Biochemist: The target is a bacterial methylated-DNA--[protein]-cysteine S-methyltransferase.

Target sequence: MSLKSTFLDTPLGSMLAISDEEKLYLLDFAESKGLERKIKILKVKTKLPIIDGNTKPISSVEKELKSYFDGNLQKFNTSLRLVGSEFQKLVWEKLMNVPYGETRSYFTQAKAVGKETAYRAVANANGANRFAIIIPCHRIINNNGELGGYGSGLHRKKWLIEHERKFTTN

Starting minibinder: SMTIEEEVRENFRETMRRLMRELERAIREGASDAVIKDILVKMKIVMPSVLPPEEYRRRFRGLEALAAAGSGRRR

Structure prediction before any mutation:
Amino acid sequence: MSLKSTFLDTPLGSMLAISDEEKLYLLDFAESKGLERKIKILKVKTKLPIIDGNTKPISSVEKELKSYFDGNLQKFNTSLRLVGSEFQKLVWEKLMNVPYGETRSYFTQAKAVGKETAYRAVANANGANRFAIIIPCHRIINNNGELGGYGSGLHRKKWLIEHERKFTTN
Amino acid sequence: SMTIEEEVRENFRETMRRLMRELERAIREGASDAVIKDILVKMKIVMPSVLPPEEYRRRFRGLEALAAAGSGRRR
């Protein structure tokens, strides 16, 4: 058994998608600084080879990404397989509750996961996100309104926030 | 018959050959820096699957230099 990977073109650059035949395991920008580490962790945790190829989950997310970038999709339905610690999964699950077109502070995010004094640990879990855009860590910003960090570059974070706000008011 | 490891390596070699042709074509046709960078980034992801770390670093630096020389000609 193997995982399959495909590069997907987007207006913000190429993304790498990795899945098995049923679920997506990774979606991230090719330029993300943490991508090599995320791939290594995935290989270690699954103990599966990754081979160039396409799957139904990859085709599903490709279609959804096109709709997202066109402003016609606010919620992704492609099935995900979360690979991470229990704390990471909790952070990622709570991130999915941040509505399209909205932002939250790192403080608010930390409170939502019951860790209001450990926002650095929450920010680190955001950076370990396996699913760019789908799990919306781009919607979390500093308490003072500044963008904070984003592994794929602040220009992409800004673009994603502005994109979602644009289509929320339609 | 090939082992699974050999199939994985050949799969990545085929992907790398395709990306090399895309890079050569992009440079020849005077593609934008953004297009060339996108191809180089994909190659950076694929190349460690086919090369040991030392060889990977040397060859990838060579490809960056080639792309930079081609980019200079478009000015």

Structural biologist: Every structure and outcome here is a prediction, and none rests on a binding measurement.

Biochemist: The first round puts phenylalanine in place of the binder's Lys42. What happens?

Structural biologist: The change is predicted to impair binding. Lys42, on helix 2, lies against the target's Phe7, forms a salt bridge with Asp9 and hydrogen-bonds to Ser14. Phenylalanine can make neither polar interaction, which may be why the variant has no reliable docking position. The starting design remains the parent, the best so far, on which each change is made.

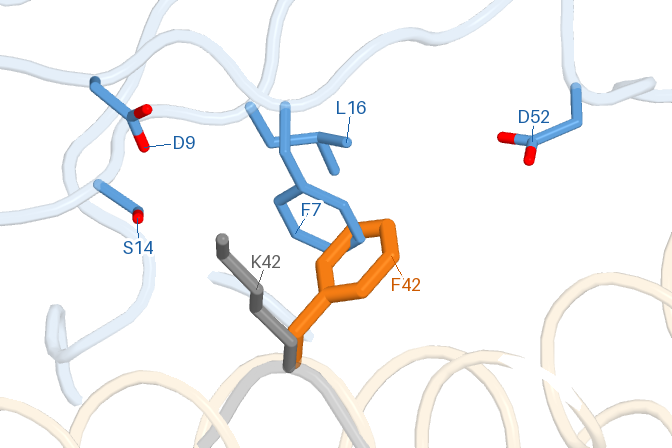
Phenylalanine in place of Lys42, overlaid on the parent's pose near target Phe7, Asp9 and Ser14, with the old side chain gray, the new one orange and target residues blue. Dashes in these pictures mark polar contacts in a single prediction; the text goes by what most predictions agree on, which may be fewer bonds.

Biochemist: What about leucine in place of the binder's Phe12?

Structural biologist: Predicted affinity is lower. Phe12, on helix 1, rests on Ile50 in a target strand. Leucine is also hydrophobic, but smaller and not flat, so it may cover that residue less well. Its placement on the target is uncertain, and the parent stays.

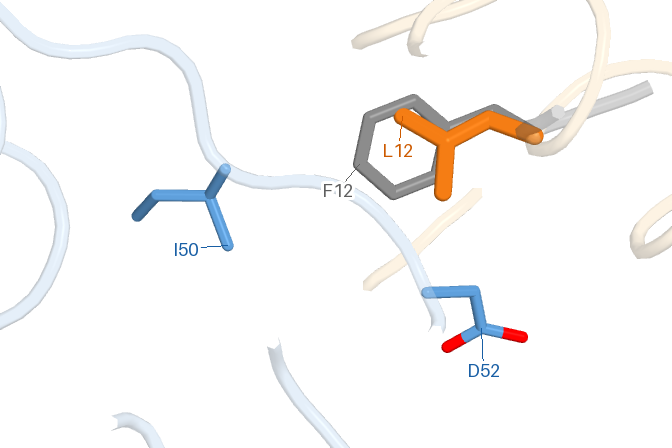
Leucine in place of Phe12, overlaid on the parent's pose beside target Ile50 and Asp52.

Biochemist: And proline in place of Lys42?

Structural biologist: The predicted effect is negative, and no dependable complex emerges. Proline lacks the reach and charge that lysine offers the target's Phe7, Asp9 and Ser14. It also has no backbone amide hydrogen, so it could distort helix 2.

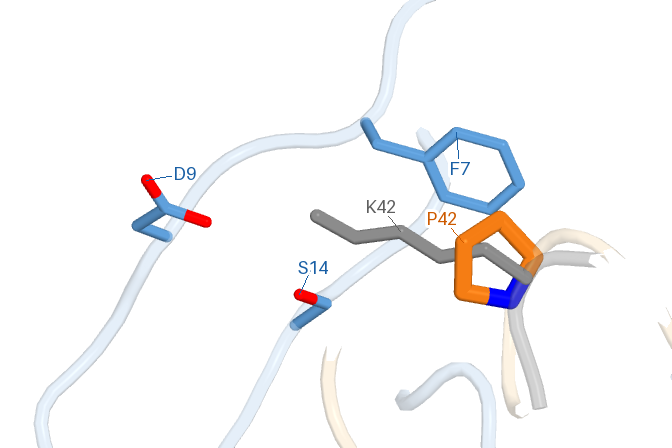
Proline in place of Lys42, overlaid on the parent's pose near target Phe7, Asp9 and Ser14.

Biochemist: How does the binder fare with glutamine in place of both Phe12 and Lys42?

Structural biologist: It underperforms in silico, with no well-defined binding mode. One glutamine puts a polar amide where a ring met the target's Ile50. The other can still hydrogen-bond but cannot form the salt bridge to Asp9. Either could be responsible.

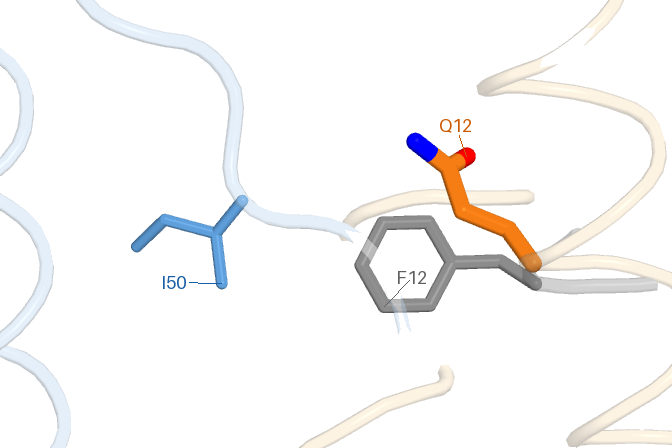
Glutamine in place of Phe12, overlaid on the parent's pose beside target Ile50.

Biochemist: What does phenylalanine in place of Ile45 do?

Structural biologist: It is predicted to impair binding. The binder's Ile45, on helix 2, nestles among the target's Phe7, Ala30 and Leu35. A ring suits that greasy patch chemically, yet the variant cannot be positioned with confidence. I infer that shape matters here as well as hydrophobicity.

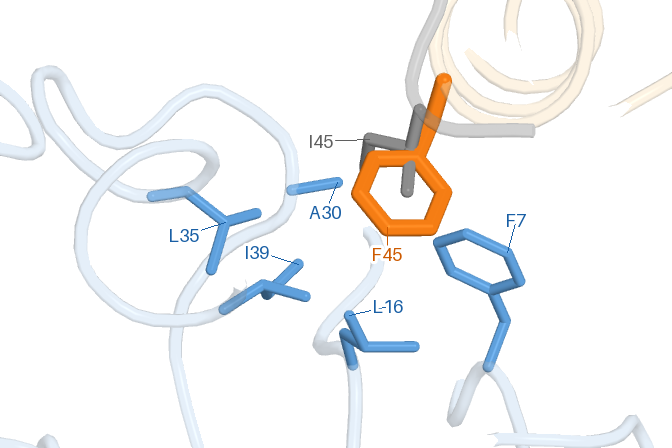
Phenylalanine in place of Ile45, with target Phe7, Leu16, Ala30, Leu35 and Ile39.

Biochemist: Suppose we have methionine in place of Phe12 and tyrosine in place of Val46.

Structural biologist: Predicted affinity is lower for the pair, and the docking is unreliable. Methionine offers the target's Ile50 a flexible chain instead of a rigid ring. Val46, on helix 2, contacts the target's Phe7, where tyrosine might be too bulky. The two effects cannot be separated.

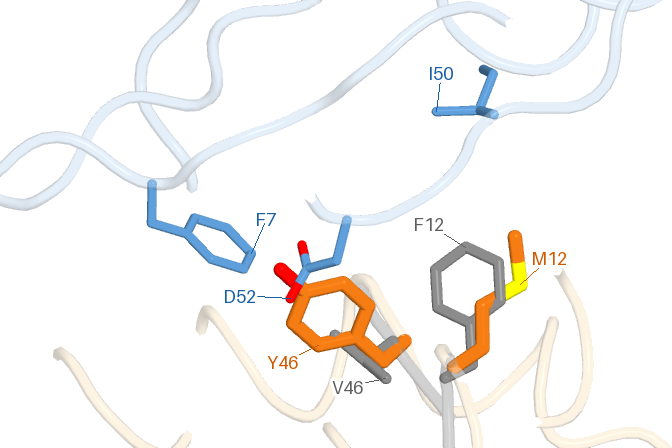
Tyrosine in place of Val46 and methionine in place of Phe12, overlaid on the parent's pose near target Phe7, Ile50 and Asp52.

Biochemist: And glutamine in place of Val8?

Structural biologist: Predicted affinity is about the same. The binder's Val8, on helix 1, leans on the target's Ile51. The glutamine variant has no trustworthy pose, so contacts cannot explain why it keeps pace. The change is not retained.

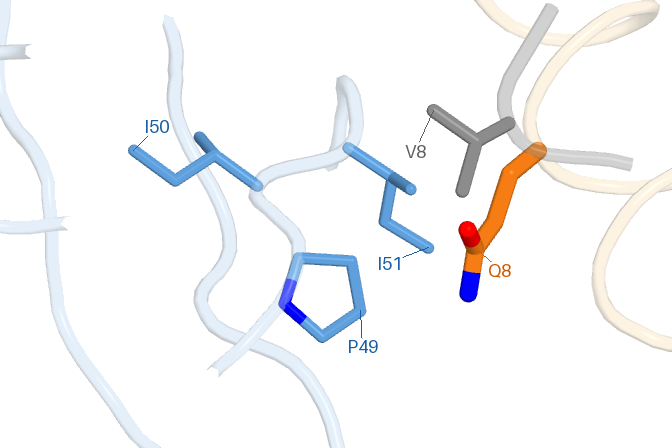
Glutamine in place of Val8, with target Pro49, Ile50 and Ile51.

Biochemist: What comes of tyrosine in place of Asp38, together with valine in place of Ile45?

Structural biologist: The combination underperforms in silico and finds no clear position. Asp38, on helix 2, hydrogen-bonds to the side chain and backbone of the target's Ser14, though it also lies near the similarly charged Asp9. Tyrosine removes that repulsion but probably cannot reproduce those bonds. Valine, one carbon smaller than isoleucine, may underfill the hydrophobic patch.

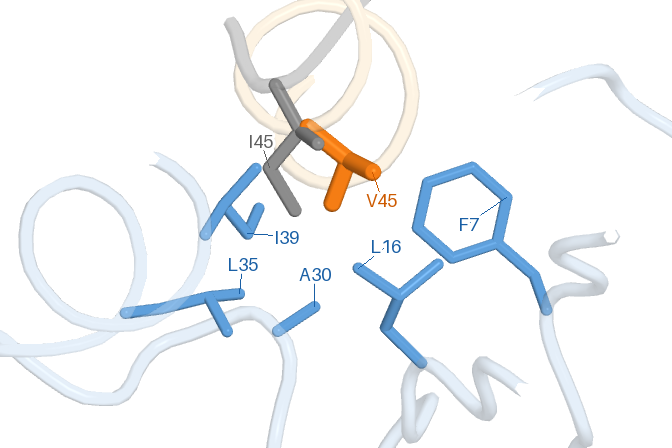
Valine in place of Ile45, overlaid on the parent's pose among target Phe7, Leu16, Ala30 and Leu35.

Biochemist: How about histidine in place of Arg18 and tryptophan in place of Ile45?

Structural biologist: The predicted effect is negative, with the binding mode unresolved. Arg18, on helix 1, only grazes the target's Asp52, and histidine is shorter and mostly neutral. Tryptophan is much larger than the isoleucine between the target's Phe7, Ala30 and Leu35. Crowding there would fit the phenylalanine result, but this round does not isolate it.

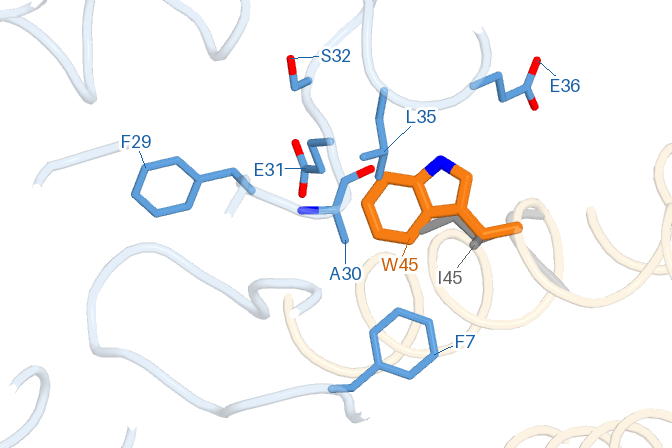
Tryptophan in place of Ile45, overlaid on the parent's pose near target Phe7, Phe29, Ala30 and Leu35.

Biochemist: What about glutamate in place of Ile4, with tyrosine in place of Phe12?

Structural biologist: Together they are predicted to improve binding, and this becomes the parent. Ile4, early in helix 1, just brushes the target's Pro49, and Glu4 makes no persistent contact in this model. Tyr12 keeps the contact with the target's Ile50 and adds Ile51, although the binder's Asp38 now lies unfavorably near the target's Glu31. Keeping a ring at position 12 may help, since leucine, glutamine and methionine lack one, but neither change can take the credit alone.

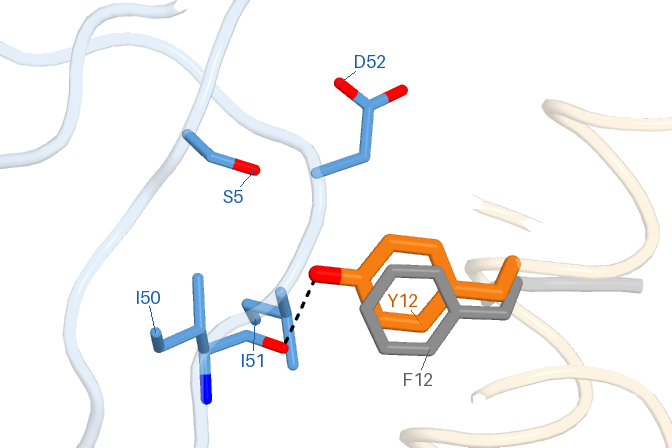
Tyrosine in place of Phe12, with target Ser5, Ile50, Ile51 and Asp52.

Biochemist: On that parent, what follows from histidine in place of Thr15 and tyrosine in place of Val41?

Structural biologist: Predicted affinity is far lower, and no credible pose remains. In the parent, Thr15 on helix 1 hydrogen-bonds to the target's Asp52, while Val41 on helix 2 sits against the Ala30 and Glu31 loop. Both small residues give way to rings, and either might hold its helix away from the target.

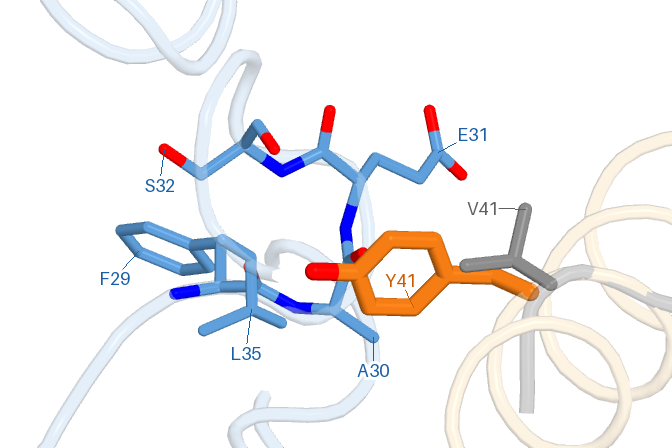
Tyrosine in place of Val41, overlaid on the parent's pose beside target Phe29, Ala30, Glu31 and Ser32.

Biochemist: And asparagine in place of the binder's Val50?

Structural biologist: The predicted effect is roughly neutral, so the parent stays. Val50, on helix 2, has no lasting contact, and asparagine only skims the target's Lys43. Elsewhere, the binder's Val8 gains target Pro49, while Tyr12 loses target Ile51. Hydrogen bonds from Thr15 to the target's Asp52 and from Asp38 to its Ser14 backbone also go. Those shifts do not readily explain the even result.

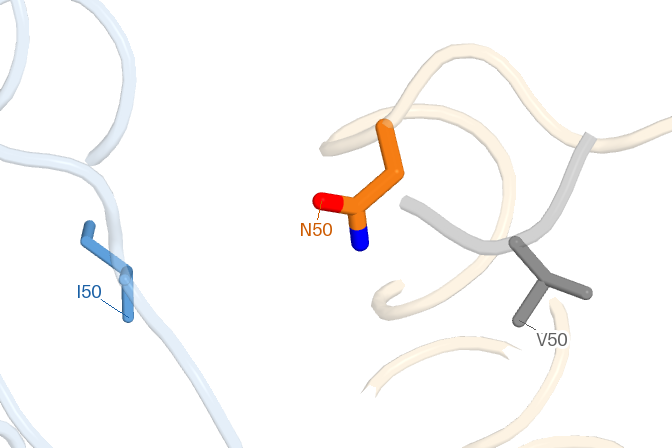
Asparagine in place of the binder's Val50, with target Ile50 and the old binder overlaid on the new pose.

Biochemist: What happens with glycine in place of Asn11 and lysine in place of Ile45?

Structural biologist: That variant underperforms badly in silico and has no convincing placement. Asn11, on helix 1, touches the target's Ile51 and Asp52 and hydrogen-bonds to the Asp52 backbone. Glycine removes that side chain and tends to loosen helices. Lysine brings a charge to the hydrophobic patch around the target's Phe7 and Leu35. Both are plausible causes.

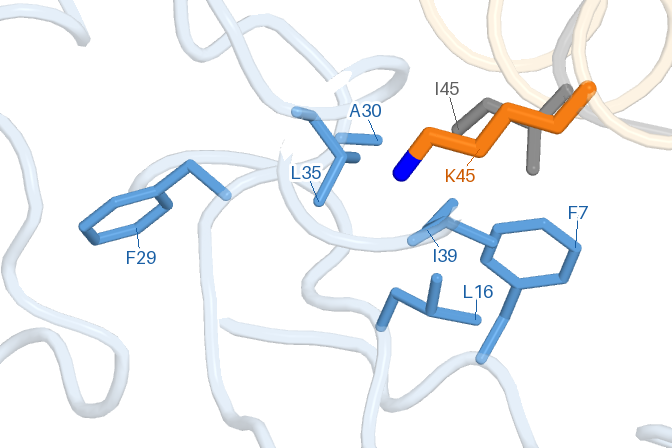
Lysine in place of Ile45, overlaid on the parent's pose among target Phe7, Leu16, Ala30 and Leu35.

Biochemist: What about phenylalanine in place of Pro48?

Structural biologist: Predicted affinity is far higher, making this the new parent. Pro48, on helix 2, has no consistent contact, whereas Phe48 lies across Glu36, Ile39 and Lys40 on a target helix. The ring probably covers Ile39 and the carbon stems of its charged neighbors, and removing proline may also steady the binder's helix.

Other contacts shift too. The binder's Lys44 gains a salt bridge to target Glu36, Ile45 reaches target Leu16, and Val8 meets target Pro49. The gain comes despite losing Tyr12's contact with the target's Ile51, Thr15's hydrogen bond to its Asp52 and Lys37's salt bridge to its Glu31.

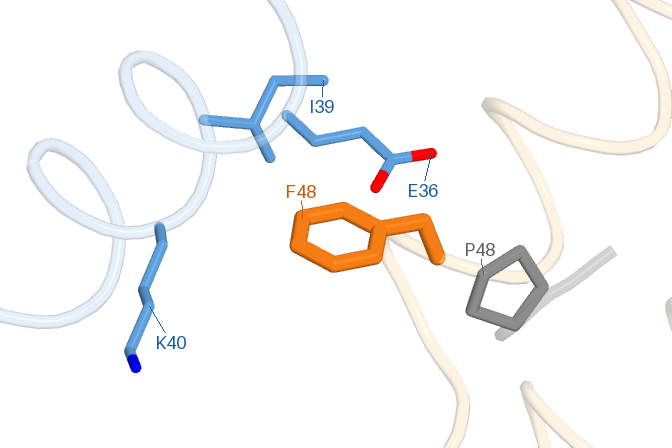
Phenylalanine in place of Pro48, with target Glu36, Ile39 and Lys40.

Biochemist: Then what does asparagine in place of Phe48 do?

Structural biologist: It is predicted to impair binding, so Phe48 stays. Asparagine touches and hydrogen-bonds to the target's Glu36 but gives up Ile39 and Lys40. The binder's Ile45 also loses target Leu16, and Tyr56 on helix 3 loses a hydrogen bond to Glu36. Since asparagine also avoids proline, the ring itself appears to matter.

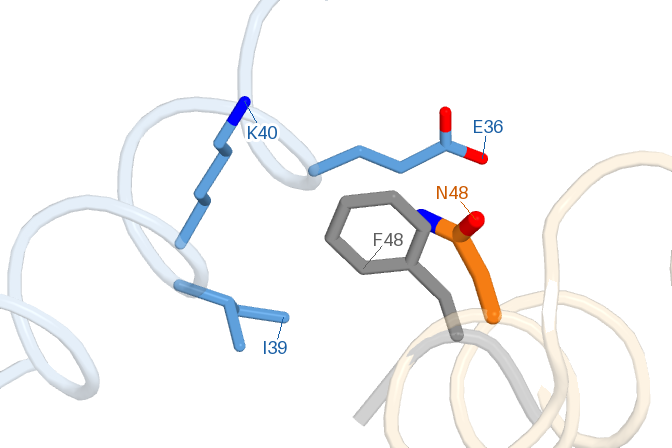
Asparagine in place of Phe48, with target Glu36, Ile39 and Lys40.

Biochemist: And isoleucine in place of Val41?

Structural biologist: Predicted affinity is essentially unchanged, and the parent is kept. Here Val41 contacts only the target's Ala30, and isoleucine extends to Glu31 as well. There seems to be room for an extra carbon but little reward for it.

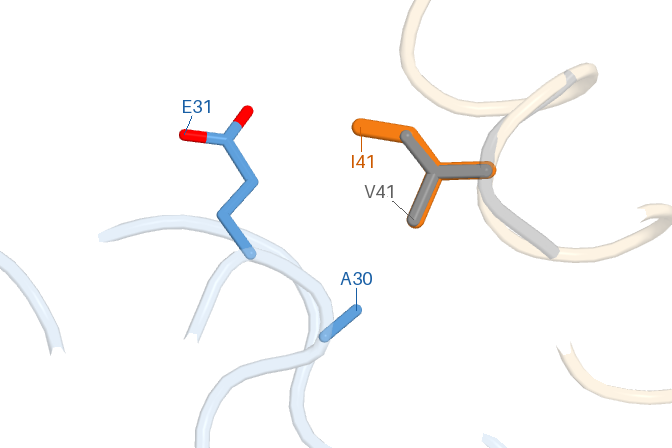
Isoleucine in place of Val41, with target Ala30 and Glu31.

Biochemist: What of asparagine in place of Asp38, with valine in place of Lys42?

Structural biologist: The predicted effect is strongly negative, and the docking becomes uncertain. In this parent, Asp38 hydrogen-bonds to the target's Ser14 and Lys42 rests on its Phe7. Asparagine may be a weaker hydrogen-bond acceptor, and valine lacks lysine's reach and charge. Losing lysine would fit the earlier rounds, but the blame cannot be assigned.

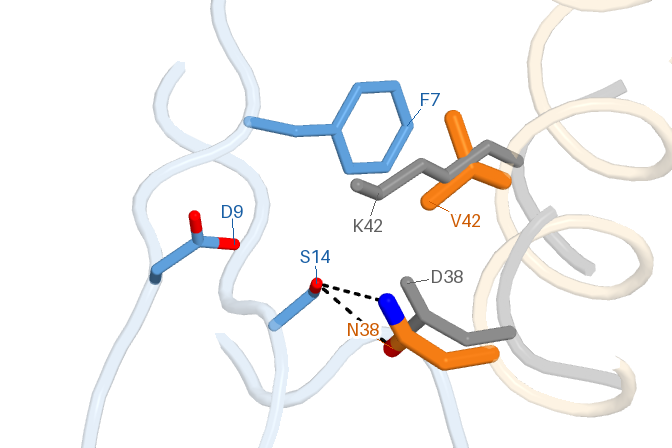
Valine in place of Lys42 and asparagine in place of Asp38, overlaid on the parent's pose near target Phe7, Asp9 and Ser14.

Biochemist: Which design is best overall?

Structural biologist: The one with glutamate in place of Ile4, tyrosine in place of Phe12 and phenylalanine in place of Pro48. It far outperforms the start in silico, with a confidently predicted interface.

Final sequence: SMTEEEEVRENYRETMRRLMRELERAIREGASDAVIKDILVKMKIVMFSVLPPEEYRRRFRGLEALAAAGSGRRR

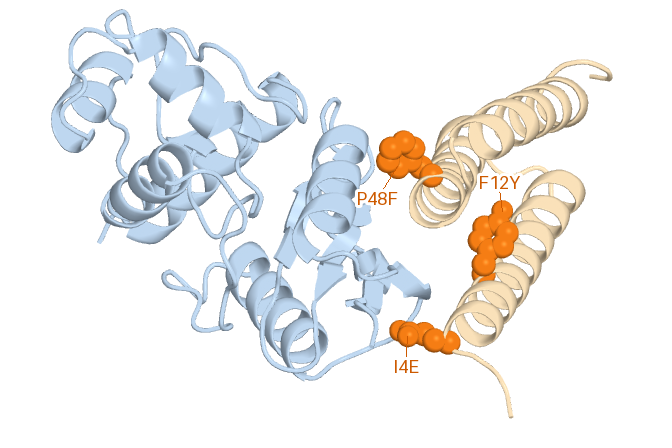
The whole final complex, with the target pale blue, the binder pale orange and side chains that differ from the start as orange spheres.

Biochemist: So what does this target want from a binder?

Structural biologist: The predictions favor a hydrophobic face on helix 2. It has a medium-sized, branched Ile45 against the target's Phe7, Leu16, Ala30 and Leu35, and an aromatic Phe48 across its Glu36, Ile39 and Lys40. Beside these, Val46 and the long Lys42 meet the target's Phe7, and valine or isoleucine at binder position 41 meets Ala30. Polar groups line the edge: the binder's Asp38 bonds to target Ser14, Lys44 and Tyr56 to target Glu36, and the Ser49 backbone to target Lys43.

On helix 1, Val8 and Asn11 cover the target's Ile51, while Asn11, Thr15 and Arg18 surround its Asp52, the arginine forming a salt bridge. Glu4 hydrogen-bonds to the target's Met1 backbone. An aromatic residue seems preferred at binder position 12, although Tyr12 shows no direct contact in the final model.

The predictions argue against replacing Lys42, changing the size or polarity of Ile45, or putting proline or asparagine at position 48. Rings at binder positions 15, 41 and 46, and the loss of Asn11, Arg18 or Asp38, are suspect too, though those changes appear only in pairs.